Engineer: The target is a thioredoxin-dependent peroxiredoxin from Actinomycetota.

Target sequence: MPELQVGDLAPEFSLIGTGGRPYRVREFAGNPIVLAFYPDDFSPVCTTQLRAYSASIDDFTQLGAVMLGISPQSLVSHESFTERLGIRFPLLCDEDRSVARNYGVLGPLGFYRRSVFVLDRGQRISYCHVSRAGLTFRSSDELLRAVQEAIDGSVDGPPRRG

Starting minibinder: GPEYDFLLREFERRYRRLVELFERIREKESDPDVEESRKAFPTFAENAIGSGDKEVLYYVVKDQIQVEAYFEEFLA

Predicted starting complex, target first:
Amino acid sequence: MPELQVGDLAPEFSLIGTGGRPYRVREFAGNPIVLAFYPDDFSPVCTTQLRAYSASIDDFTQLGAVMLGISPQSLVSHESFTERLGIRFPLLCDEDRSVARNYGVLGPLGFYRRSVFVLDRGQRISYCHVSRAGLTFRSSDELLRAVQEAIDGSVDGPPRRG
Amino acid sequence: GPEYDFLLREFERRYRRLVELFERIREKESDPDVEESRKAFPTFAENAIGSGDKEVLYYVVKDQIQVEAYFEEFLA
Repeated sequence: MPELQVGDLAPEFSLIGTGGRPYRVREFAGNPIVLAFYPDDFSPVCTTQLRAYSASIDDFTQLGAVMLGISPQSLVSHESFTERLGIRFPLLCDEDRSVARNYGVLGPLGFYRRSVFVLDRGQRISYCHVSRAGLTFRSSDELLRAVQEAIDGSVDGPPRRG
Repeated sequence: GPEYDFLLREFERRYRRLVELFERIREKESDPDVEESRKAFPTFAENAIGSGDKEVLYYVVKDQIQVEAYFEEFLA
């Protein structure tokens, strides 16, 4: 199983997500991407986490970032979770856990380790956090800083000011 | 009802088990990520009981199972 590091090209995937359509990570090339791997729909920690990210979603989109949640539950579960909480970003269905395995976030008994990756505009990993116990999550502020650093680190030189 | 009572018994058993596992981890090694979760655990448990809702309790018991599995692996 590959051990991913900052700087690595993010593994490709295509998963069905909320709205019933496929999401290919590659279709978002040119945008920073936040991938939030979470273990279970409706768990209290996941509820608090995804609610917090939804409350901050406009800050992410102002930076051009795409937010995607990923867990092994079904589309029906993700749709219910989204509706109940008012989640404002897609939830993707990794039912066979192959994406979690390729990202190195699969834990014991097939549970996800709660994890976040930030991909730069070239789809290289610029930040990752893989939880060991998973009762806490990375704040929106931390992730927004990681997105800003992904943007700053992906240009060929400093931006020109006019 | 009987489903709620079963879930409450499962919750209480797993709560006691998790308290024990957190202590065993602290004795073996220090890990800031695990310590964050240990500190959050009482609030997590209080919210589950305070809800009185069997669906909330069901998902909390699922979380307890996940954390137990992680700790068993970590201690191995």

All structures and outcomes here are computed predictions, not laboratory measurements.

The first variant is V67P, in the binder's third helix, where valine rests against target L135. What happens?

Analyst: Predicted affinity is far lower, and no reliable pose emerges. Proline lacks the backbone NH that a helix needs, so it probably distorts this stretch. The starting design stays the running best.

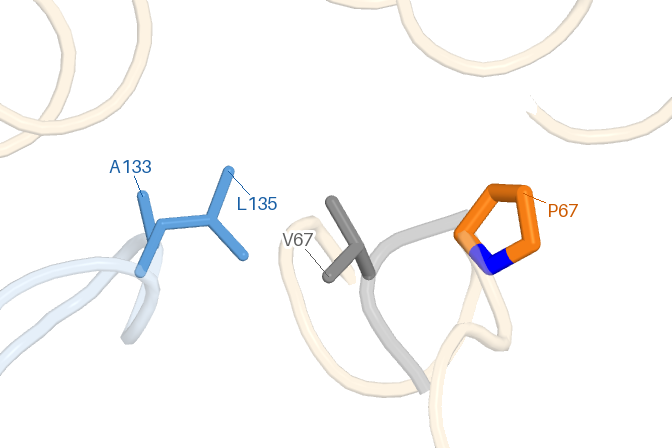
V67P beside target A133 and L135, with the old side chain gray, the new one orange and target residues blue. The close-ups each come from a single predicted structure, whose polar contacts are dashed; only those that persist from model to model count as bonds in the text.

Engineer: Binder I65 lies against target F111. How does I65M do?

Analyst: Predicted affinity is about the same, so isoleucine stays. Methionine only grazes F111, while binder Y70 gains a hydrogen bond to the target's R113 backbone. Close packing at 65 may matter little.

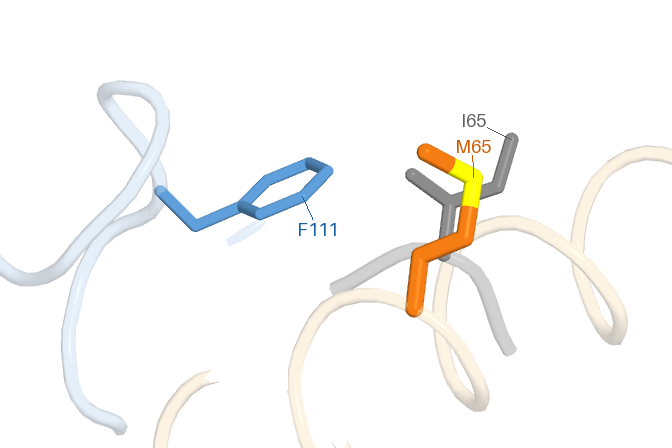
I65M beside target F111.

Engineer: What about A69T with F74Y? The alanine touches target P108, and the phenylalanine target R132.

Analyst: The pair is predicted to weaken binding and is dropped. Its pose is uncertain. Threonine's branched side chain may suit the helix poorly, but neither change is tested alone.

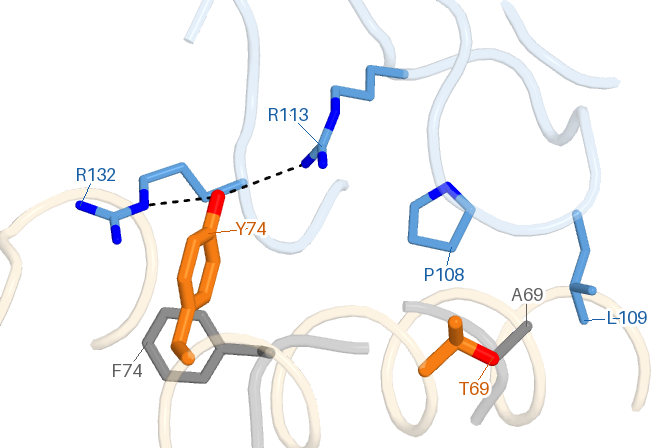
A69T and F74Y with target P108, L109, R113 and R132.

Engineer: In the binder's second helix, E36 packs against and hydrogen-bonds to target T136, and forms a salt bridge with target R138. And E36D?

Analyst: Predicted binding is essentially unchanged, and glutamate stays. Aspartate keeps the packing and salt bridge but loses the hydrogen bond. Binder V34 now meets target R132, and binder Y70 bonds to the target's R113 backbone. The charge may matter more than the length here.

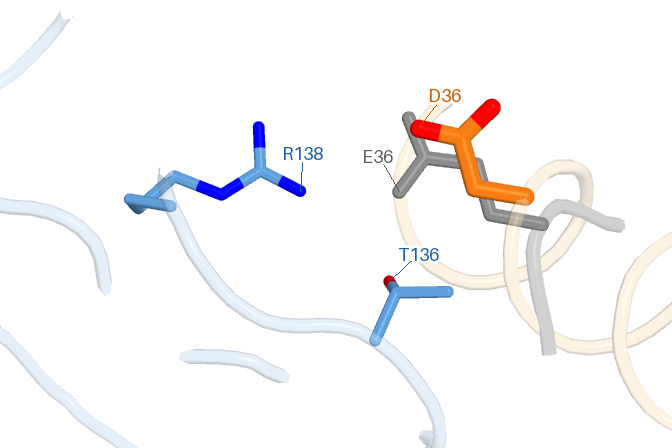
E36D with target T136 and R138.

Engineer: V60G and F74I come together, replacing residues that touch target P44 and R132, respectively. What follows?

Analyst: This is a better predicted binder and becomes the running best. G60 hardly reaches P44, I74 still lies against R132, and binder Q66 picks up target P39. These contacts don't clearly explain the gain, and neither change can be credited alone.

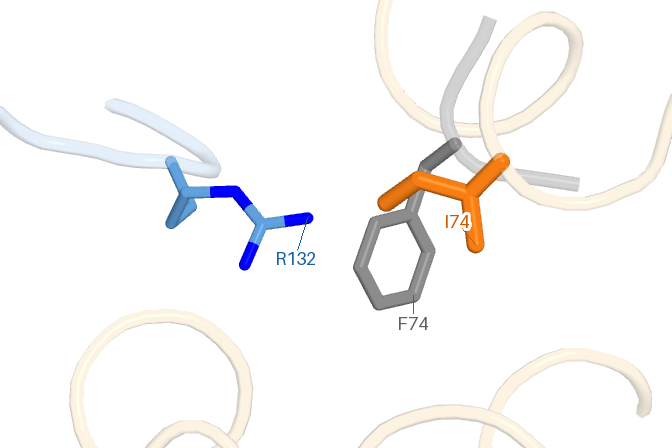
F74I beside target R132.

Engineer: How about E55Y with Y70S? Binder E55 forms a salt bridge with target R84. Binder Y70 sits among target P108, R113, R132 and A133, and hydrogen-bonds to the target's Y112 backbone.

Analyst: Together they are predicted to weaken binding greatly, so neither is kept. The binder cannot be placed reliably. Losing the ring's broad packing is a plausible cause, though losing the salt bridge could contribute.

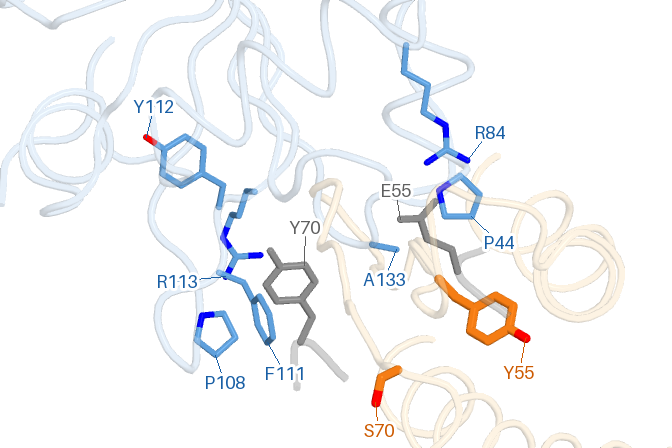
Y70S and E55Y laid onto the earlier design's pose, with target residues including R84, P108, Y112, R113 and A133.

Engineer: Binder D63, in the third helix, hydrogen-bonds to target S43. What does D63M do?

Analyst: It leaves predicted affinity about level and is not adopted. Methionine trades the hydrogen bond for packing against target V45 and L135, while binder F44 loses target L135 and binder Q66 loses target P39. The gains and losses may cancel.

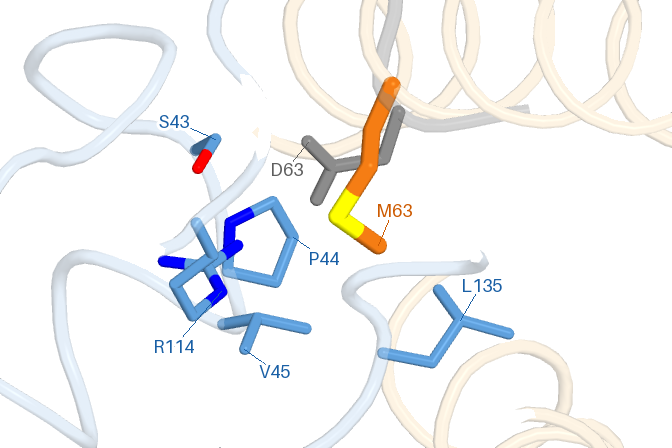
D63M with target S43, P44, V45, R114 and L135.

Engineer: Binder D33, in the second helix, touches target S131 and hydrogen-bonds to the backbone of target R132 and A133. What about D33N?

Analyst: That variant is a poorer predicted binder, so aspartate stays. There is no dependable pose to inspect. A charged carboxylate probably accepts hydrogen bonds from this loop's backbone better than a neutral amide of similar size.

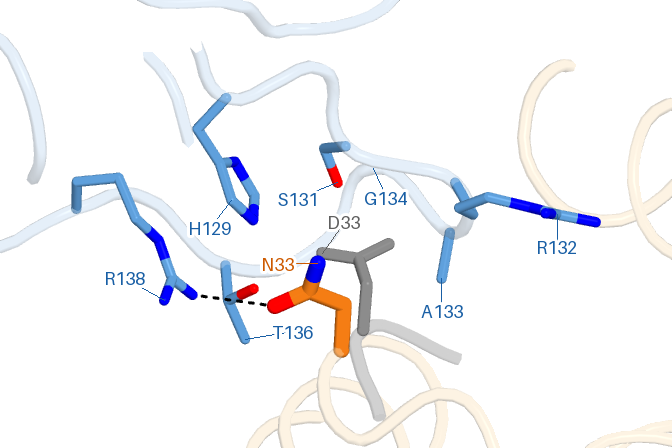
D33N with target residues including S131, R132 and A133.

Engineer: Y70W replaces the tyrosine that contacts target P108, R113, R132 and A133 and bonds to the target's Y112 backbone. How does it fare?

Analyst: Predicted affinity hardly moves, and tyrosine remains. Tryptophan keeps the same packing partners without the hydrogen bond, suggesting that a broad aromatic surface matters more than the hydroxyl.

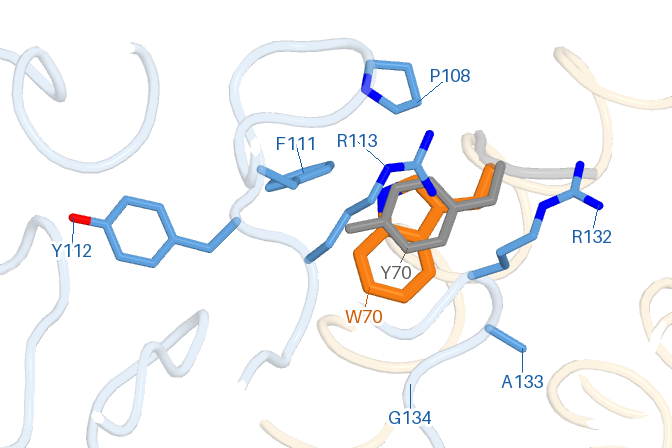
Y70W with target residues including P108, Y112, R113, R132 and A133.

Engineer: Binder K62 makes a salt bridge with target D40. What comes of K62L?

Analyst: It is a comparable predicted binder, so lysine stays. Leucine only brushes target D40 and F111. The salt bridge seems to add little, perhaps because water competes for both charges.

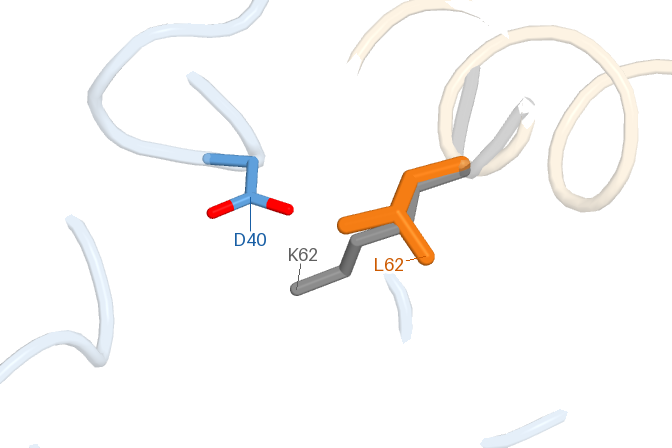
K62L beside target D40.

Engineer: And D63E, at the aspartate that hydrogen-bonds to target S43?

Analyst: The change is predicted to strengthen binding and joins the running best. Glutamate keeps that bond, packs against target S43 and V45, hydrogen-bonds to the V45 backbone and forms a salt bridge with target R114. Binder F44 and Y70 gain contact with target P44 and F111, respectively, while binder Q66 and A69 lose target P39 and L109. The extra methylene probably brings the charge within reach of its new partners.

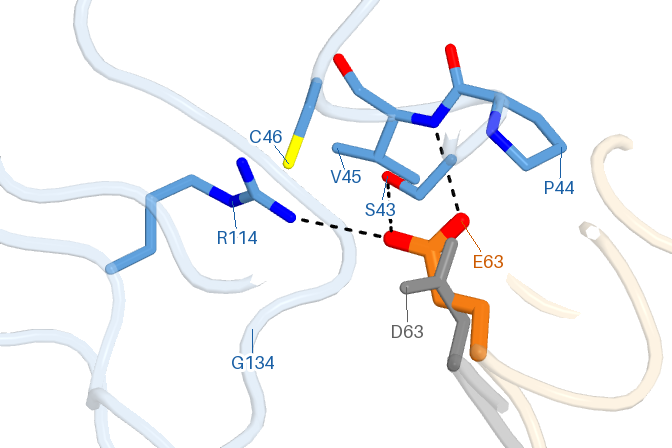
D63E with target residues including S43, V45 and R114.

Engineer: Binder D33 now hydrogen-bonds to target S131 as well as the R132 and A133 backbone. What does D33Y give?

Analyst: Predicted affinity is lower, and the change is dropped. Tyrosine leans on target H129 and R138, and binder Y70 gains target G134. That packing apparently cannot replace the lost hydrogen bonds.

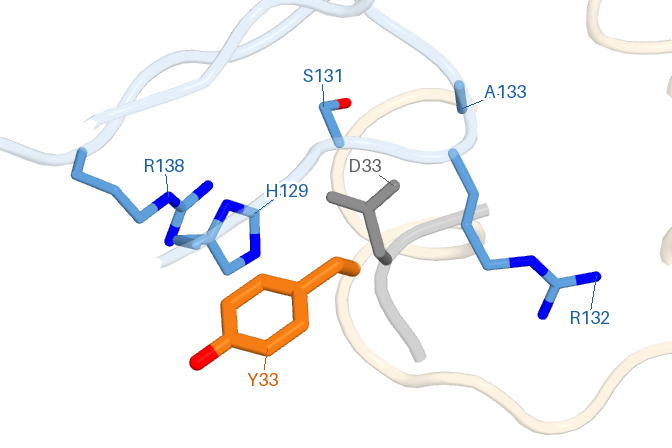
D33Y with target H129, S131, R132, A133 and R138.

Engineer: How about D33A, starting from those same bonds to the target's S131 to A133 loop?

Analyst: It is a far poorer predicted binder, so D33 stays. No trustworthy pose emerges. Alanine offers neither asparagine's polar group nor tyrosine's packing surface, which may explain the steeper loss.

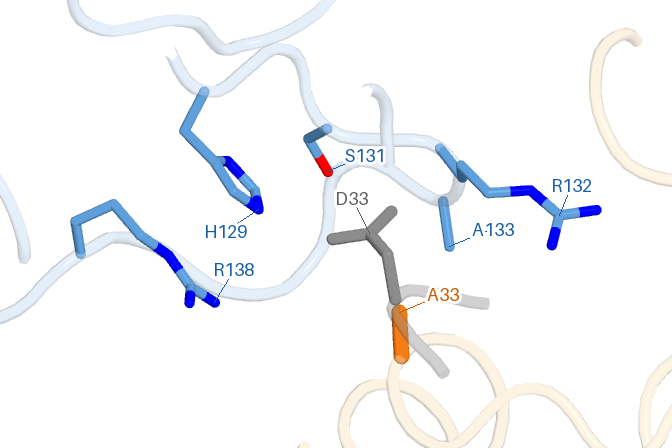
D33A with target H129, S131, R132, A133 and R138.

Engineer: Binder A48, in the second helix, has no consistent contact with the target. What happens with A48V?

Analyst: Predicted affinity is much higher, making this the running best. Valine reaches target P44, while binder D33 gains a hydrogen bond to target H129 and loses the one to the A133 backbone. The added methyl groups likely fill a gap against the nonpolar proline ring.

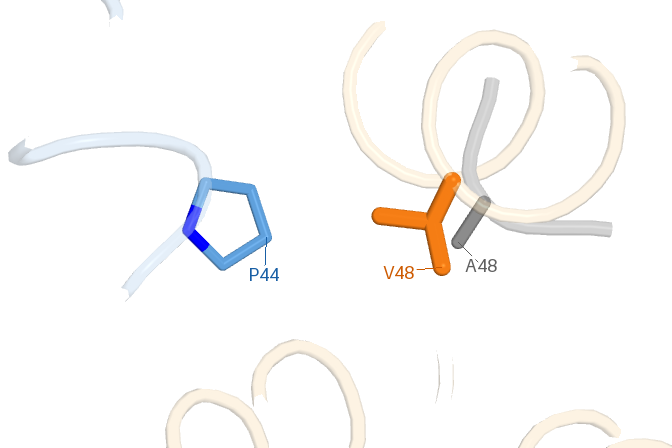
A48V beside target P44.

Engineer: In the third helix, binder F71 rests on target A133. What about F71L?

Analyst: This is predicted to strengthen binding and is carried forward. Leucine scarcely contacts A133, but binder V34, S37 and I65 gain packing against target R132, A133 and F111, respectively. Binder D33 loses its hold on target S131. The smaller side chain may let neighbouring residues settle closer.

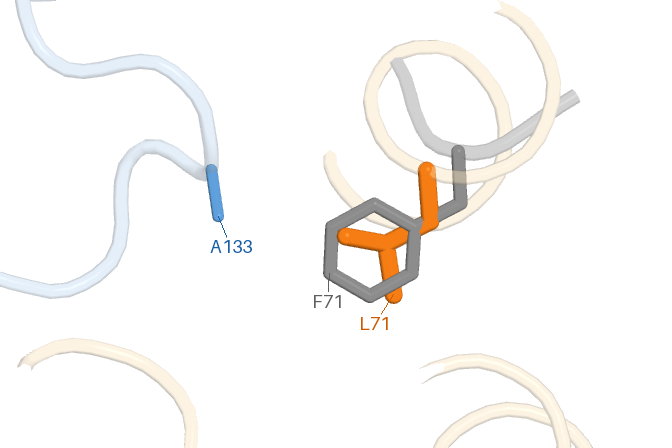
F71L beside target A133.

Engineer: Binder E63 hydrogen-bonds to target S43 and the V45 backbone, packs against V45 and pairs with target R114. How does E63D compare?

Analyst: Predicted affinity is lower, so glutamate stays. Aspartate keeps the hydrogen bonds and touches S43, but loses the salt bridge and V45 packing. Binder F44, I65 and Y70 also lose target P44, F111 and G134, respectively. This supports the idea that reach matters here.

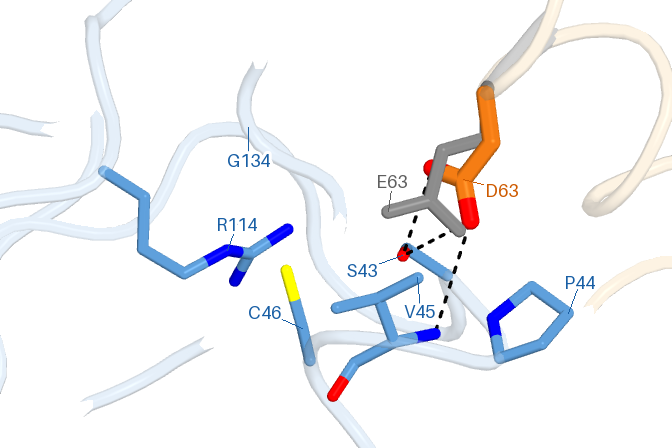
E63D with target residues including S43, V45 and R114.

Engineer: Which design is best overall?

Analyst: The one carrying A48V, V60G, D63E, F71L and F74I. It is a far better predicted binder than the start, with a confidently modelled interface.

Its sequence: GPEYDFLLREFERRYRRLVELFERIREKESDPDVEESRKAFPTFAENVIGSGDKEVLYYGVKEQIQVEAYLEEILA

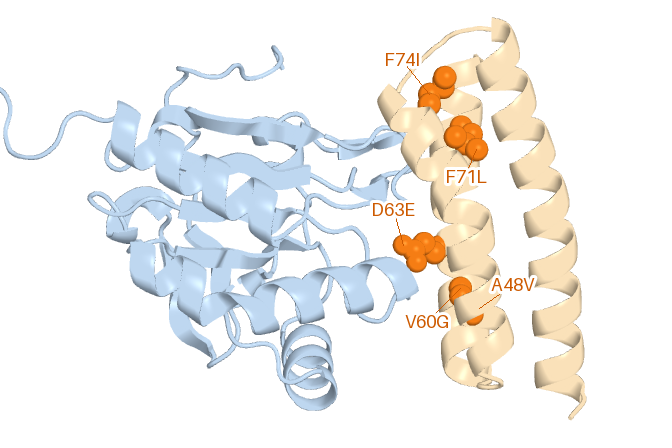
The whole final complex, with the target pale blue, the binder pale orange and side chains that differ from the start as orange spheres.

Engineer: What does this target want from a binder?

Analyst: The predictions favor well-placed acidic groups: aspartate at binder position 33 for the target backbone around R132, and glutamate at 63, long enough to link target S43, V45 and R114. They also favor valine at 48 against target P44, leucine over phenylalanine at 71, and probably a large aromatic at 70 between target P108 and A133. Binder F41, F44 and V67 supply nonpolar cover for target L135. G60 and I74 are supported only as a pair, while positions 36, 62 and 65 tolerate the changes tried.

The predictions argue against proline at 67, asparagine, tyrosine or alanine at 33, and a shorter acid at 63. They also disfavor A69T combined with F74Y, and especially E55Y combined with Y70S.